# Nanobody mutations at the interface with BmoB

The target was the glycine betaine monooxygenase reductase subunit (BmoB) of Chromohalobacter israelensis.

Target sequence: MTQNFFNPVTTQTWTNGRHNVRCVKVIQETWDVRTFCFMADQPVLFFFKPGQFVTLELEIDGEAVMRSYTISSSPSVPYSFSITVKRLPDGRVSNWLHENLQVGSELVVHGPVGDFNVIDYPADKVLMLSGGVGVTPLMSMTRWFFDTNANVDLQFVHSARTPRDIIFHRELEHIFSRIPDFRLHIVCERGDESGEPWAGFRGYLAQAMLELMVPDYLEREIFCCGPTPYMKAVKQVLKSNGFDMSHYHEESFGATPADVRADVEELAEQAEAEMEAVDTADMLQVEFSNSGKSIRIMPEETVHAAAAKLGLHIPKACGMGICGTCKVKKLAGEVTMEHNGGITEEDEADGYILSCCSTPKSHVAIEF

Starting nanobody sequence: EVQLVESGGRLVRTGGSLRLSCAASGRTFDYYAMSWFRQAPGKEREVVADIWYDSNYVDHADFVKGRFTISRDNAKNTVYLQMNSLKPEDTAVYYCAPEDSEYFGKYDHWGQGTQVTVSS

Co-folded model of the target and the binder:
């Protein structure tokens, strides 16, 4: 019998794309949170930027379902990768994963992708702010800093409902006890219902509490992930204290119509001003047939940008033609599409394009 | 099957007050961020207010700040929207929805809504 060790010198790294993986470990993190670890059948090094995510391709009740999860593991251990999933009482995908995904299970993932990562925004002083399961991308970043002996001053503030809901609690305490420049602060809204006292901070992350925990927070690169009200509360504190928001980064996988509408209204106003100042003779029309809207854009502008200027929301994650999230159906016309593997030849044959990396060559009609 | 039941919408005069309620059938709210949305005829649905946990993480849209207040009662599995100083512009169908805890910013479950009409 021969042991099948990965050879790190010759083993290939994955690239963004579609991957067949197998679950090799399941870890119960809390009463309602599990970590699922995956490997490929062929040896693969799973390098990625800490903070990135994958998208699961699932079949649930005969229906194809796509759901994104952050990679909670660190690329410093690249022989596998992990996602961490909180089970919700009515969550379709989260319950399916908890009930059906076990050691030996196979599935398809797409990725790795995502702009929320620490590699693209290097800094000497970092503040991580997480709420609930929003800890998962920040855990990947923390593990990376720890494993690579990063020369960074790290402050980590995590908000949980109760002490038993703190995801990765023991590992966080371990990591942050080992490095003098690493500080951990955990805020619980309430104590453990079992009657054990919570010796840490109680309540919520208000400005006064943040100032007490991290007095120099305005000097830090900030990475934030949590439920929308948590992230809005954080942003309100930062903005009202004059924080330069170009140093603020947050993760949100899906946009609601309201969130998209605010951005799109701003872009539409800018586009109106630009149209008044620009000769339109060289512009090409992009029509969105389901909405009945159209706009003329320069040949260098993407179909996704055209939709945004009209107040239309096409989902986008990577923006680089990798993840496939911005896929739309083209009904007419020609585009130049510079993708990086985020679309199949079958999809292209069926008339699909990646709107984030497609620019018009002619008048174009999109089913959107 | 999950159901969200919004209630309390009615006709009110400008300057009046109204309290909306949202309850989920058989669901426990205290694990979710909850949001109120509104949709006027011919317009897209827009967020009005958000709440997470027991009322400590709260946000209100700028167009309702100072007038509307979101709150929750987890024992009753109910989220409220107290609406004061109502204006004709507040006329809309109001919806509540839980935020997906793993896919922040996503709302998959909607009720039928409750109509609020503010007369001049």
């Amino acid at each position: 019998m021969t042991q099948n060790f990965f050879n790190p010198v010759t083993t290939q790294t994955w690239t963004n794309g579609r991957h067949n993986v197998r679950c090799v470990k399941v870890i119960q993190e809390t009463w309602d949170v599990r970590t699922f670890c995956f490997m490929a059948d062929q040896p693969v090094l799973f390098f990625f930027k800490p903070g990135q995510f994958v998208t699961l391709e699932l079949e649930i009740d005969g229906e194809a379902v796509m759901r994104s999860y952050t990679i909670s593991s660190s690329p410093s251990v690249p022989y596998s990768f992990s996602i961490t999933v909180k089970r919700l009482p009515d969550g379709r995908v989260s319950n399916w994963l908890h009930e059906n995904l076990q050691v030996g299970s196979e599935l398809v993932v797409h990725g790795p992708v995502g702009d929320f990562n620490v590699i693209d925004y290097p800094a000497d002083k970092v503040l991580m702010l997480s709420g609930g399961v929003g800890v998962t991308p920040l855990m990947s970043m923390t593990r990376w800093f720890f494993d690579t002996n990063a020369n960074v001053d790290l402050q980590f503030v995590h908000s949980a409902r109760t002490p038993r809901d703190i995801i990765f609690h023991r590992e966080l305490e371990h990591i942050f006890s080992r490095i003098p420049d690493f500080r951990l602060h955990i805020v619980c809204e309430r104590g453990d219902e079992s009657g054990e006292p919570w010796a840490g901070f109680r309540g919520y992350l208000a400005q006064a509490m943040l100032e007490l925990m991290v007095p120099d927070y305005l000097e830090r690169e900030i990475f934030c992930c949590g439920p929308t009200p948590y992230m809005k509360a954080v942003k309100q504190v930062l903005k009202s204290n004059g924080f330069d928001m170009s140093h603020y980064h947050e993760e949100s996988f899906g946009a609601t119509p309201a969130d998209v509408r605010a951005d799109v209204e701003e872009l539409a106003e800018q586009a109106e001003a630009e149209m008044e100042a620009v000769d339109t003779a060289d512009m090409l029309q992009v029509e969105f047939s389901n909405s009945g809207k159209s706009i003329r854009i320069m040949p260098e502008e993407t179909v996704h940008a055209a939709a945004a200027k009209l107040g239309l929301h096409i989902p986008k994650a990577c923006g680089m033609g990798i993840c496939g999230t911005c896929k739309v159906k083209k009904l007419a016309g020609e585009v130049t599409m510079e993708h990086n593997g985020g679309i199949t030849e079958e999809d292209e044959a069926d008339g699909y394009i990646l709107s984030c990396c497609s620019t018009p060559k002619s008048h174009v009609a999109i089913e959107f | 099957e999950v159901q969200l039941v919004e209630s309390g919408g009615r006709l009110v005069r400008t300057g009046g007050s109204l309290r909306l309620s949202c309850a989920a059938s058989g669901r426990t709210f205290d694990y979710y961020a909850m949001s109120w949305f509104r949709q006027a005829p011919g317009k897209e649905r827009e967020v009005v207010a958000d709440i997470w946990y027991d009322s400590n993480y709260v946000d209100h849209a700028d167009f309702v700040k100072g007038r509307f207040t979101i709150s929750r009662d987890n024992a009753k599995n109910t989220v409220y929207l107290q609406m004061n100083s109502l204006k004709p512009e507040d006329t809309a169908v109001y919806y509540c929805a839980p935020e997906d805890s793993e896919y922040f910013g996503k709302y998959d479950h909607w009720g039928q809504g409750t109509q609020v009409t503010v007369s001049s």

All structures and all effects on binding reported here were computed, and none was measured experimentally.

1. Mutating binder alanine 33 to valine, in CDR1, was predicted to be strongly deleterious. Ala33 had rested against target Pro229, whereas the valine variant could not be placed reliably on the target. The space beside the proline ring may be too tight for a branched side chain, and alanine was retained.

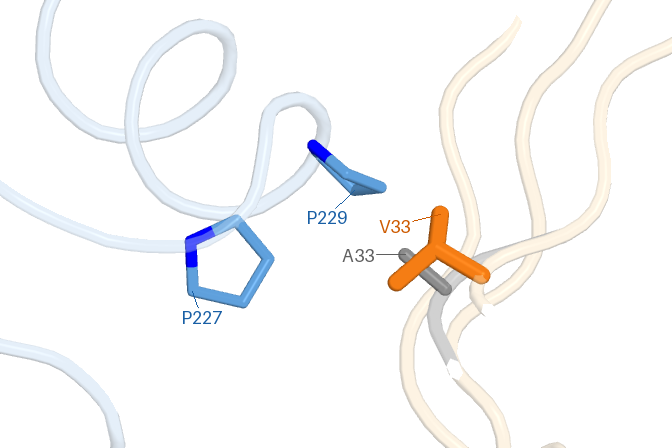
Alanine 33 (gray) to valine (orange), with target Pro227 and Pro229 in blue. Throughout, dashed lines are the polar contacts of just the one model drawn; the text counts only contacts that most of the models share.

2. The CDR1 mutation of tyrosine 31 to leucine was predicted to be neutral and was not kept. Tyr31 had lain against target Trp31, while leucine met target Pro89. Binder Tyr32 gained a hydrogen bond to the backbone of target Asp90, and binder Arg27 lost its salt bridge to that residue. These exchanges may have roughly cancelled.

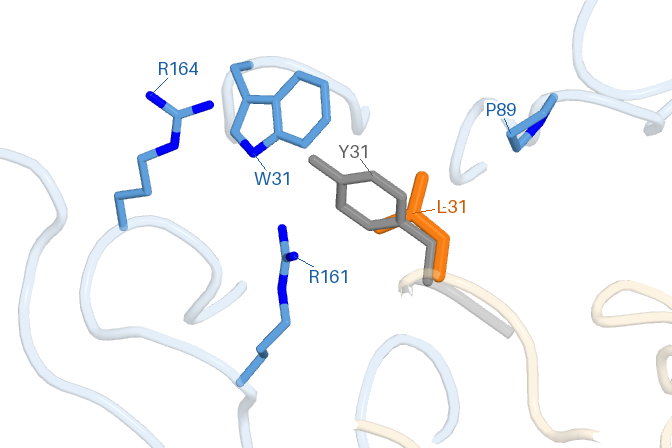
Tyrosine 31 to leucine, with target Trp31, Pro89, Arg161 and Arg164.

3. Changing asparagine 56 to serine in CDR2 gave a large predicted loss. Asn56 had formed a hydrogen bond with target Glu189 and contacted target Tyr204. The serine variant had no dependable binding geometry, so its contacts could not explain the loss, and it was discarded.

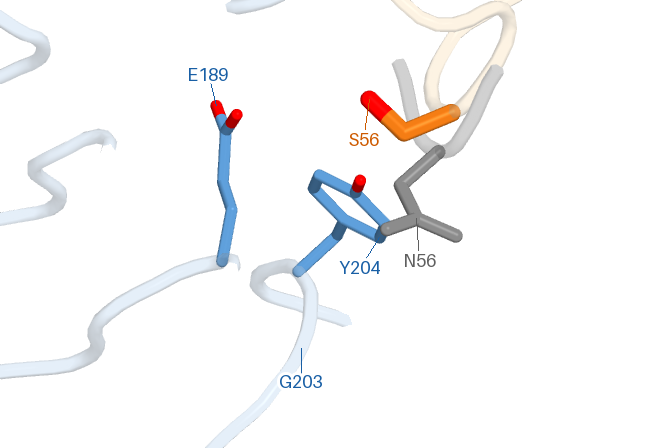
Asparagine 56 to serine, with target Glu189, Gly203 and Tyr204.

4. At the same position, asparagine 56 to glycine scored above the starting nanobody and became the best design so far. Gly56 gave up the hydrogen bond to target Glu189 and only grazed target Tyr204. Elsewhere, binder Glu102 gained contact with target Arg67, and binder Asp54 lost its salt bridge to target Arg190. The contacts offered no clear explanation, but glycine may allow a loop conformation that is less comfortable for asparagine or serine.

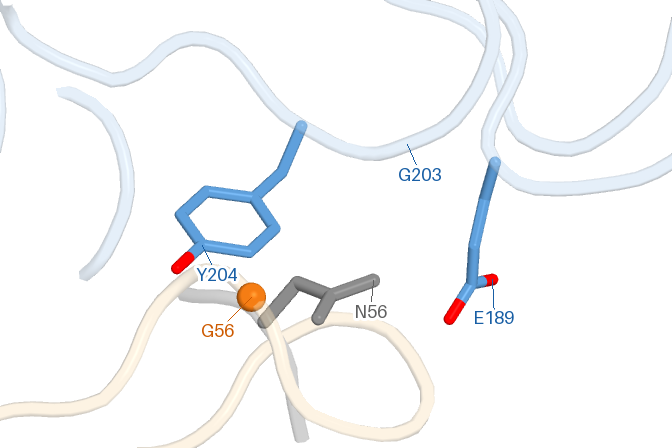
Asparagine 56 to glycine, with target Glu189, Gly203 and Tyr204.

5. Mutating glycine 105 to valine in CDR3 produced a much poorer predicted binder. Gly105 had made only slight contact with target Thr228, and with valine the placement of the nanobody became uncertain. A side chain branched so close to the backbone may have distorted the loop. Glycine stayed.

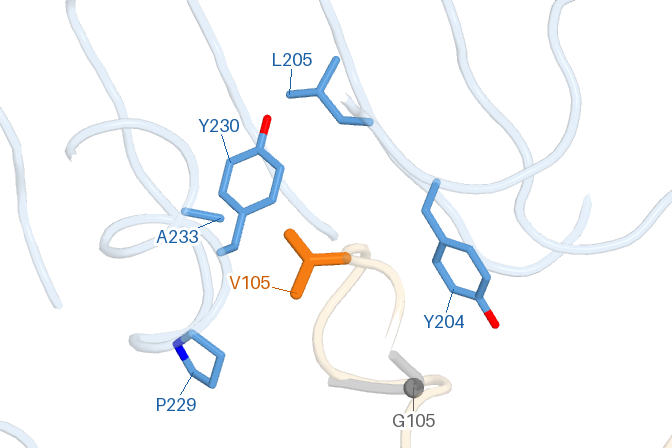
Glycine 105 to valine, with the earlier binder overlaid on the new pose and target Tyr204, Leu205, Pro229, Tyr230 and Ala233 shown.

6. The CDR3 mutation of tyrosine 103 to phenylalanine scored far below the best design so far. Tyr103 had hydrogen-bonded to both the side chain and the backbone of target Ser68. Phenylalanine, which lacks the hydroxyl, lay against target Arg67, Ser68 and Phe253 without those bonds, and the nanobody shifted. This suggested that the site needs a polar group as well as a ring, and the mutation was dropped.

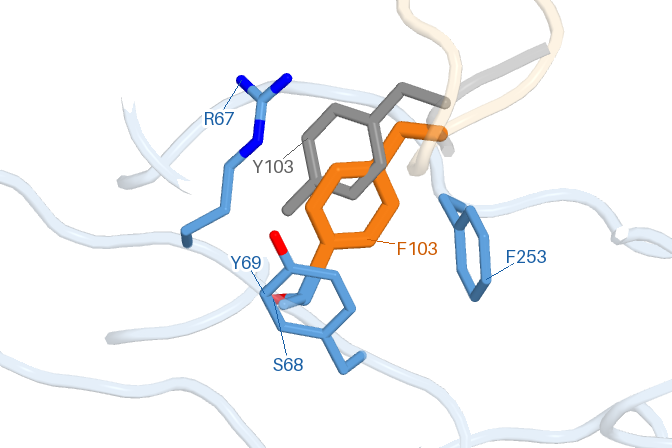
Tyrosine 103 to phenylalanine, with target Arg67, Ser68, Tyr69 and Phe253.

7. A predicted loss followed the mutation of phenylalanine 104 to methionine in CDR3. The ring had sat against target Gly134, Cys225, Gly226 and Pro227. Methionine kept Pro227 but otherwise reached to target Thr228, Ser252 and Phe253, and the salt bridge from binder Asp100 to target Arg67 disappeared. A flat ring probably covers the glycine-rich surface better than a flexible chain does. Phe104 was retained.

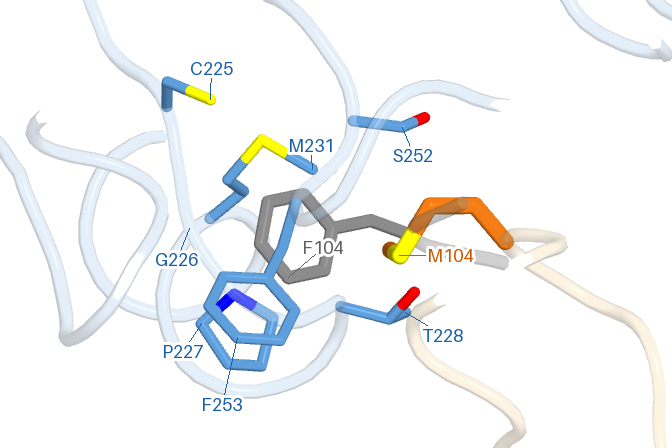
Phenylalanine 104 to methionine, with target Cys225 through Thr228, Met231, Ser252 and Phe253.

8. In CDR2, tyrosine 57 to isoleucine was predicted to be highly deleterious and was rejected. Tyr57 had nestled among target Tyr204, Pro229 and Tyr230 while hydrogen-bonding to target Ser159 and the backbone of target Leu205. No reliable complex was obtained with isoleucine, which presumably lacked the reach and polarity to take over these roles.

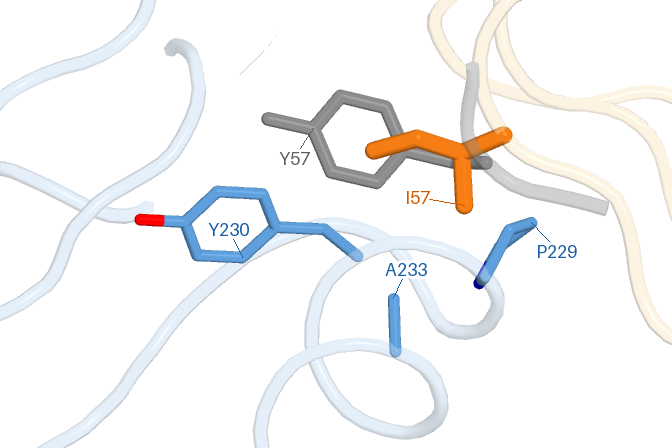
Tyrosine 57 to isoleucine, with the earlier binder overlaid on the new pose and target Pro229, Tyr230 and Ala233 shown.

9. Changing tyrosine 103 to histidine in CDR3 gave a better predicted binder, and the mutation was carried forward with Gly56. Histidine kept the hydrogen bond to the backbone of target Ser68 and the contact with target Phe253, and exchanged the bond to the Ser68 side chain for one to target Arg67. Binder Glu102 also gained a hydrogen bond to the backbone of target Lys86. Together with step 6, this pointed to a preference for a ring capable of hydrogen bonding.

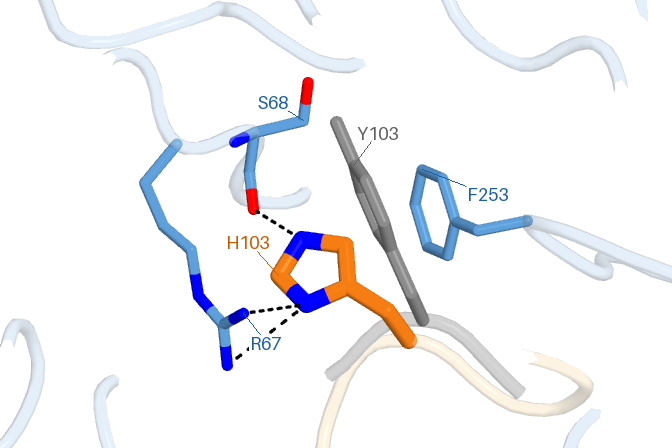
Tyrosine 103 to histidine, with the earlier binder overlaid on the new pose and target Arg67, Ser68 and Phe253 shown.

10. Mutation of glutamate 99 to methionine in CDR3 brought a large predicted loss. Glu99 had contacted target Pro227 and hydrogen-bonded to both the backbone and the side chain of target Thr228. The methionine variant had no well-defined position on the target. Since methionine is similar in length but nonpolar, the carboxylate's hydrogen bonds were probably important. Glutamate stayed.

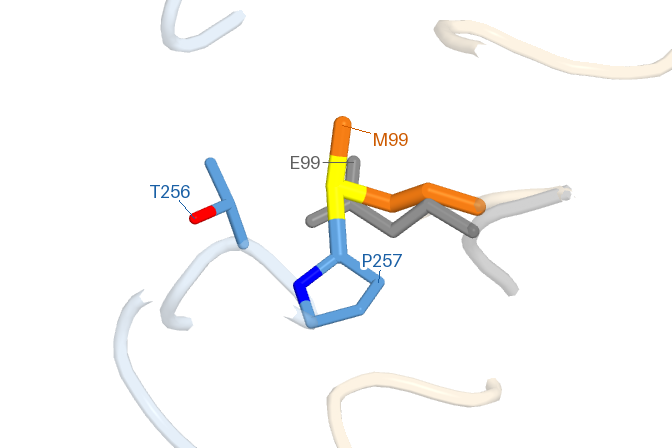
Glutamate 99 to methionine, with the earlier binder overlaid on the new pose and target Thr256 and Pro257 shown.

11. Near the start of CDR3, proline 98 to arginine was predicted to be beneficial and was kept. Proline had made no consistent contact with the target, whereas arginine formed a salt bridge with target Asp90. The nanobody shifted, and binder Thr28 gained a hydrogen bond to the same aspartate, while binder Asp50 traded packing against target Pro229 for packing against target Lys232. The gain could reflect the charge pair, the release of proline's backbone constraint, or both.

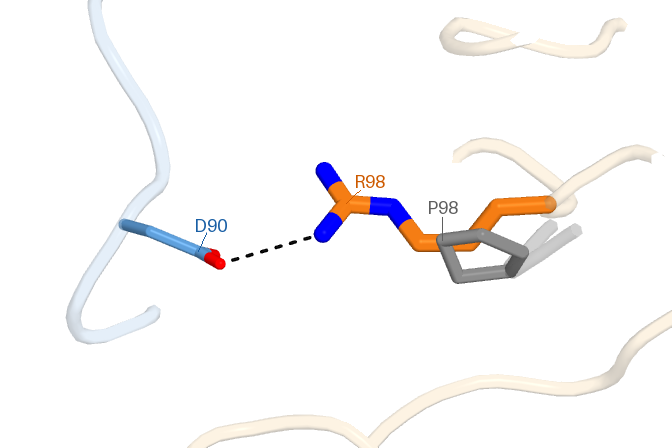
Proline 98 to arginine, with target Asp90.

12. The CDR2 mutation of tryptophan 52 to arginine scored below the best design so far and was not adopted. Trp52 had hydrogen-bonded to target Glu189 and lain against target Tyr204, Pro227 and Pro229. Arginine made a salt bridge with Glu189 and kept both proline contacts, but no longer reached Tyr204. The nanobody moved, and binder Arg98 lost its salt bridge to target Asp90. Charge pairing apparently did not compensate for the missing aromatic surface.

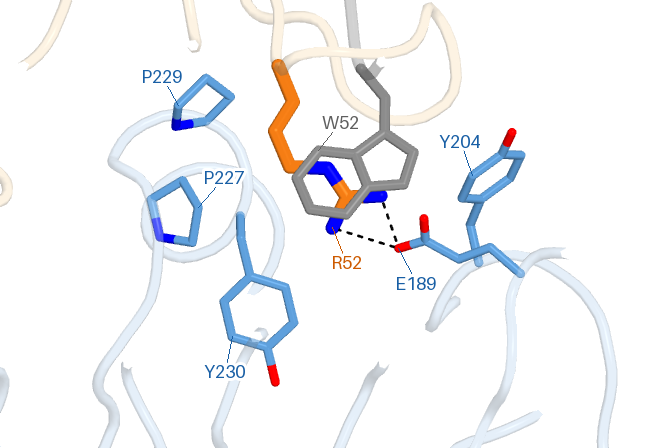
Tryptophan 52 to arginine, with target Glu189, Tyr204, Pro227, Pro229 and Tyr230.

13. Mutating tryptophan 52 to tyrosine gave a predicted gain and was carried forward. Tyrosine preserved the hydrogen bond to target Glu189 and the contacts with target Tyr204, Pro227 and Pro229. The binding orientation changed, and binder Tyr53 lost its own hydrogen bond to Glu189. The contacts did not account for the gain, although a smaller polar ring may fit this site more easily.

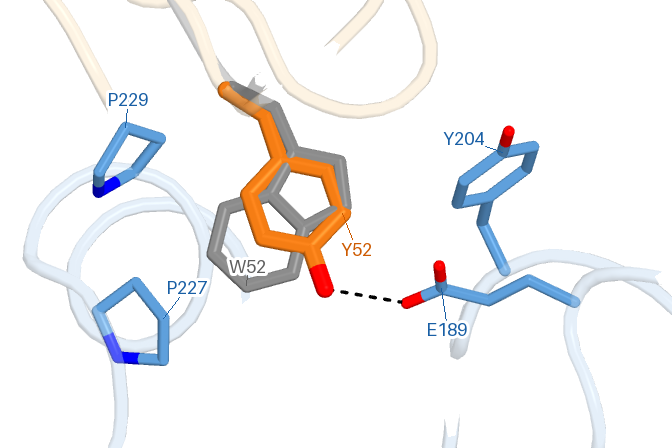
Tryptophan 52 to tyrosine, with the earlier binder overlaid on the new pose and target Glu189, Tyr204, Pro227 and Pro229 shown.

14. In CDR3, glycine 105 to leucine made a poorer predicted binder and was set aside. Leucine kept glycine's backbone hydrogen bond to target Thr228 and added contacts with target Met231, Ser252 and Thr256. However, binder Asp59 lost its salt bridge to target Lys232, and binder Tyr31 and Glu102 parted from target Pro89 and Leu88, respectively. Taken with step 5, this suggested that bulk here disturbs the wider interface, even when it adds local contacts.

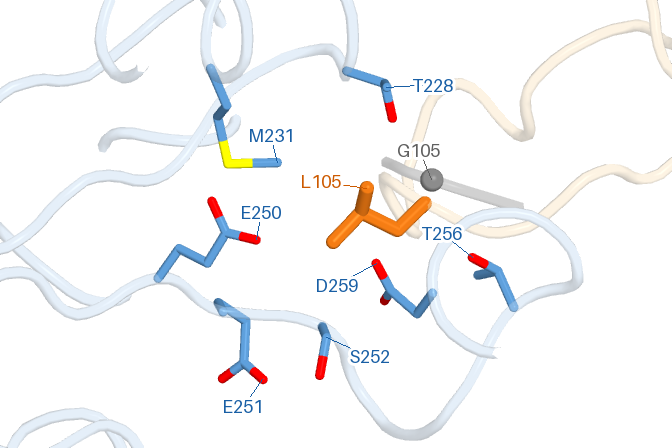
Glycine 105 to leucine, with target residues including Thr228, Met231, Ser252 and Thr256.

15. Changing aspartate 50 to threonine in CDR2 was predicted to be strongly deleterious. Asp50 had formed a salt bridge with target Lys232, and the threonine variant yielded no trustworthy model of the complex. Loss of the negative charge was a plausible cause, although threonine's branching may also have mattered. Aspartate was retained.

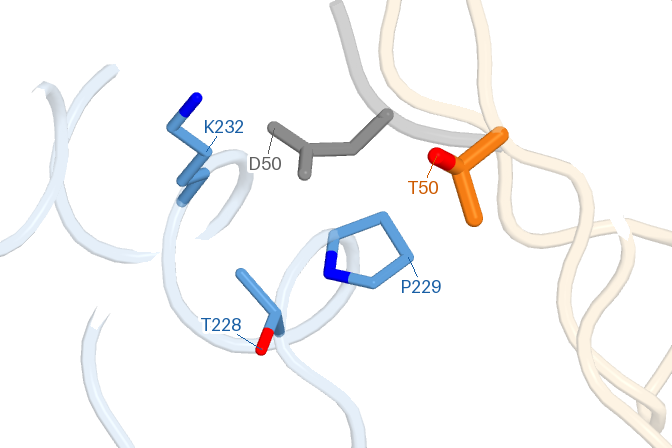
Aspartate 50 to threonine, with target Thr228, Pro229 and Lys232.

The best design overall was that of step 13, a far better predicted binder than the starting nanobody. It combined tryptophan 52 to tyrosine, asparagine 56 to glycine, proline 98 to arginine and tyrosine 103 to histidine, and its interface was modelled with confidence.

Final nanobody sequence: EVQLVESGGRLVRTGGSLRLSCAASGRTFDYYAMSWFRQAPGKEREVVADIYYDSGYVDHADFVKGRFTISRDNAKNTVYLQMNSLKPEDTAVYYCAREDSEHFGKYDHWGQGTQVTVSS

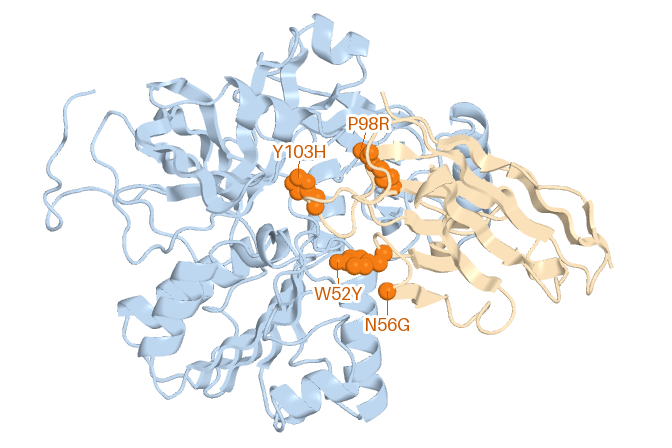
The final complex, with the target in pale blue, the binder in pale orange and the side chains that differ from the start as orange spheres.

The predictions favored an interface carried mainly by CDR2 and CDR3 around target Cys225 through Lys232. In CDR2, they favored hydrogen-bonding aromatic residues: binder Tyr52 against target Glu189, Tyr204, Pro227 and Pro229, and binder Tyr57 against target Tyr204, Leu205 and Tyr230. An acidic residue was preferred at binder position 50, facing target Lys232. Binder Asp59 paired with the same lysine but was not varied.

In CDR3, the predictions favored a carboxylate at position 99 for target Thr228, a polar ring at 103 for target Arg67 and Ser68, and phenylalanine at 104 over target Cys225 through Pro227. Arginine was preferred to proline at binder position 98, although its salt bridge to target Asp90 was not among the final contacts. Small residues were favored at binder Ala33, Gly56 and Gly105, while position 31 accepted either tyrosine or leucine.

The predictions argued against adding bulk at binder positions 33 and 105, placing serine at 56, removing the acids at 50 and 99, using non-aromatic side chains at 52, 57 and 104, and leaving the ring at 103 unable to form hydrogen bonds.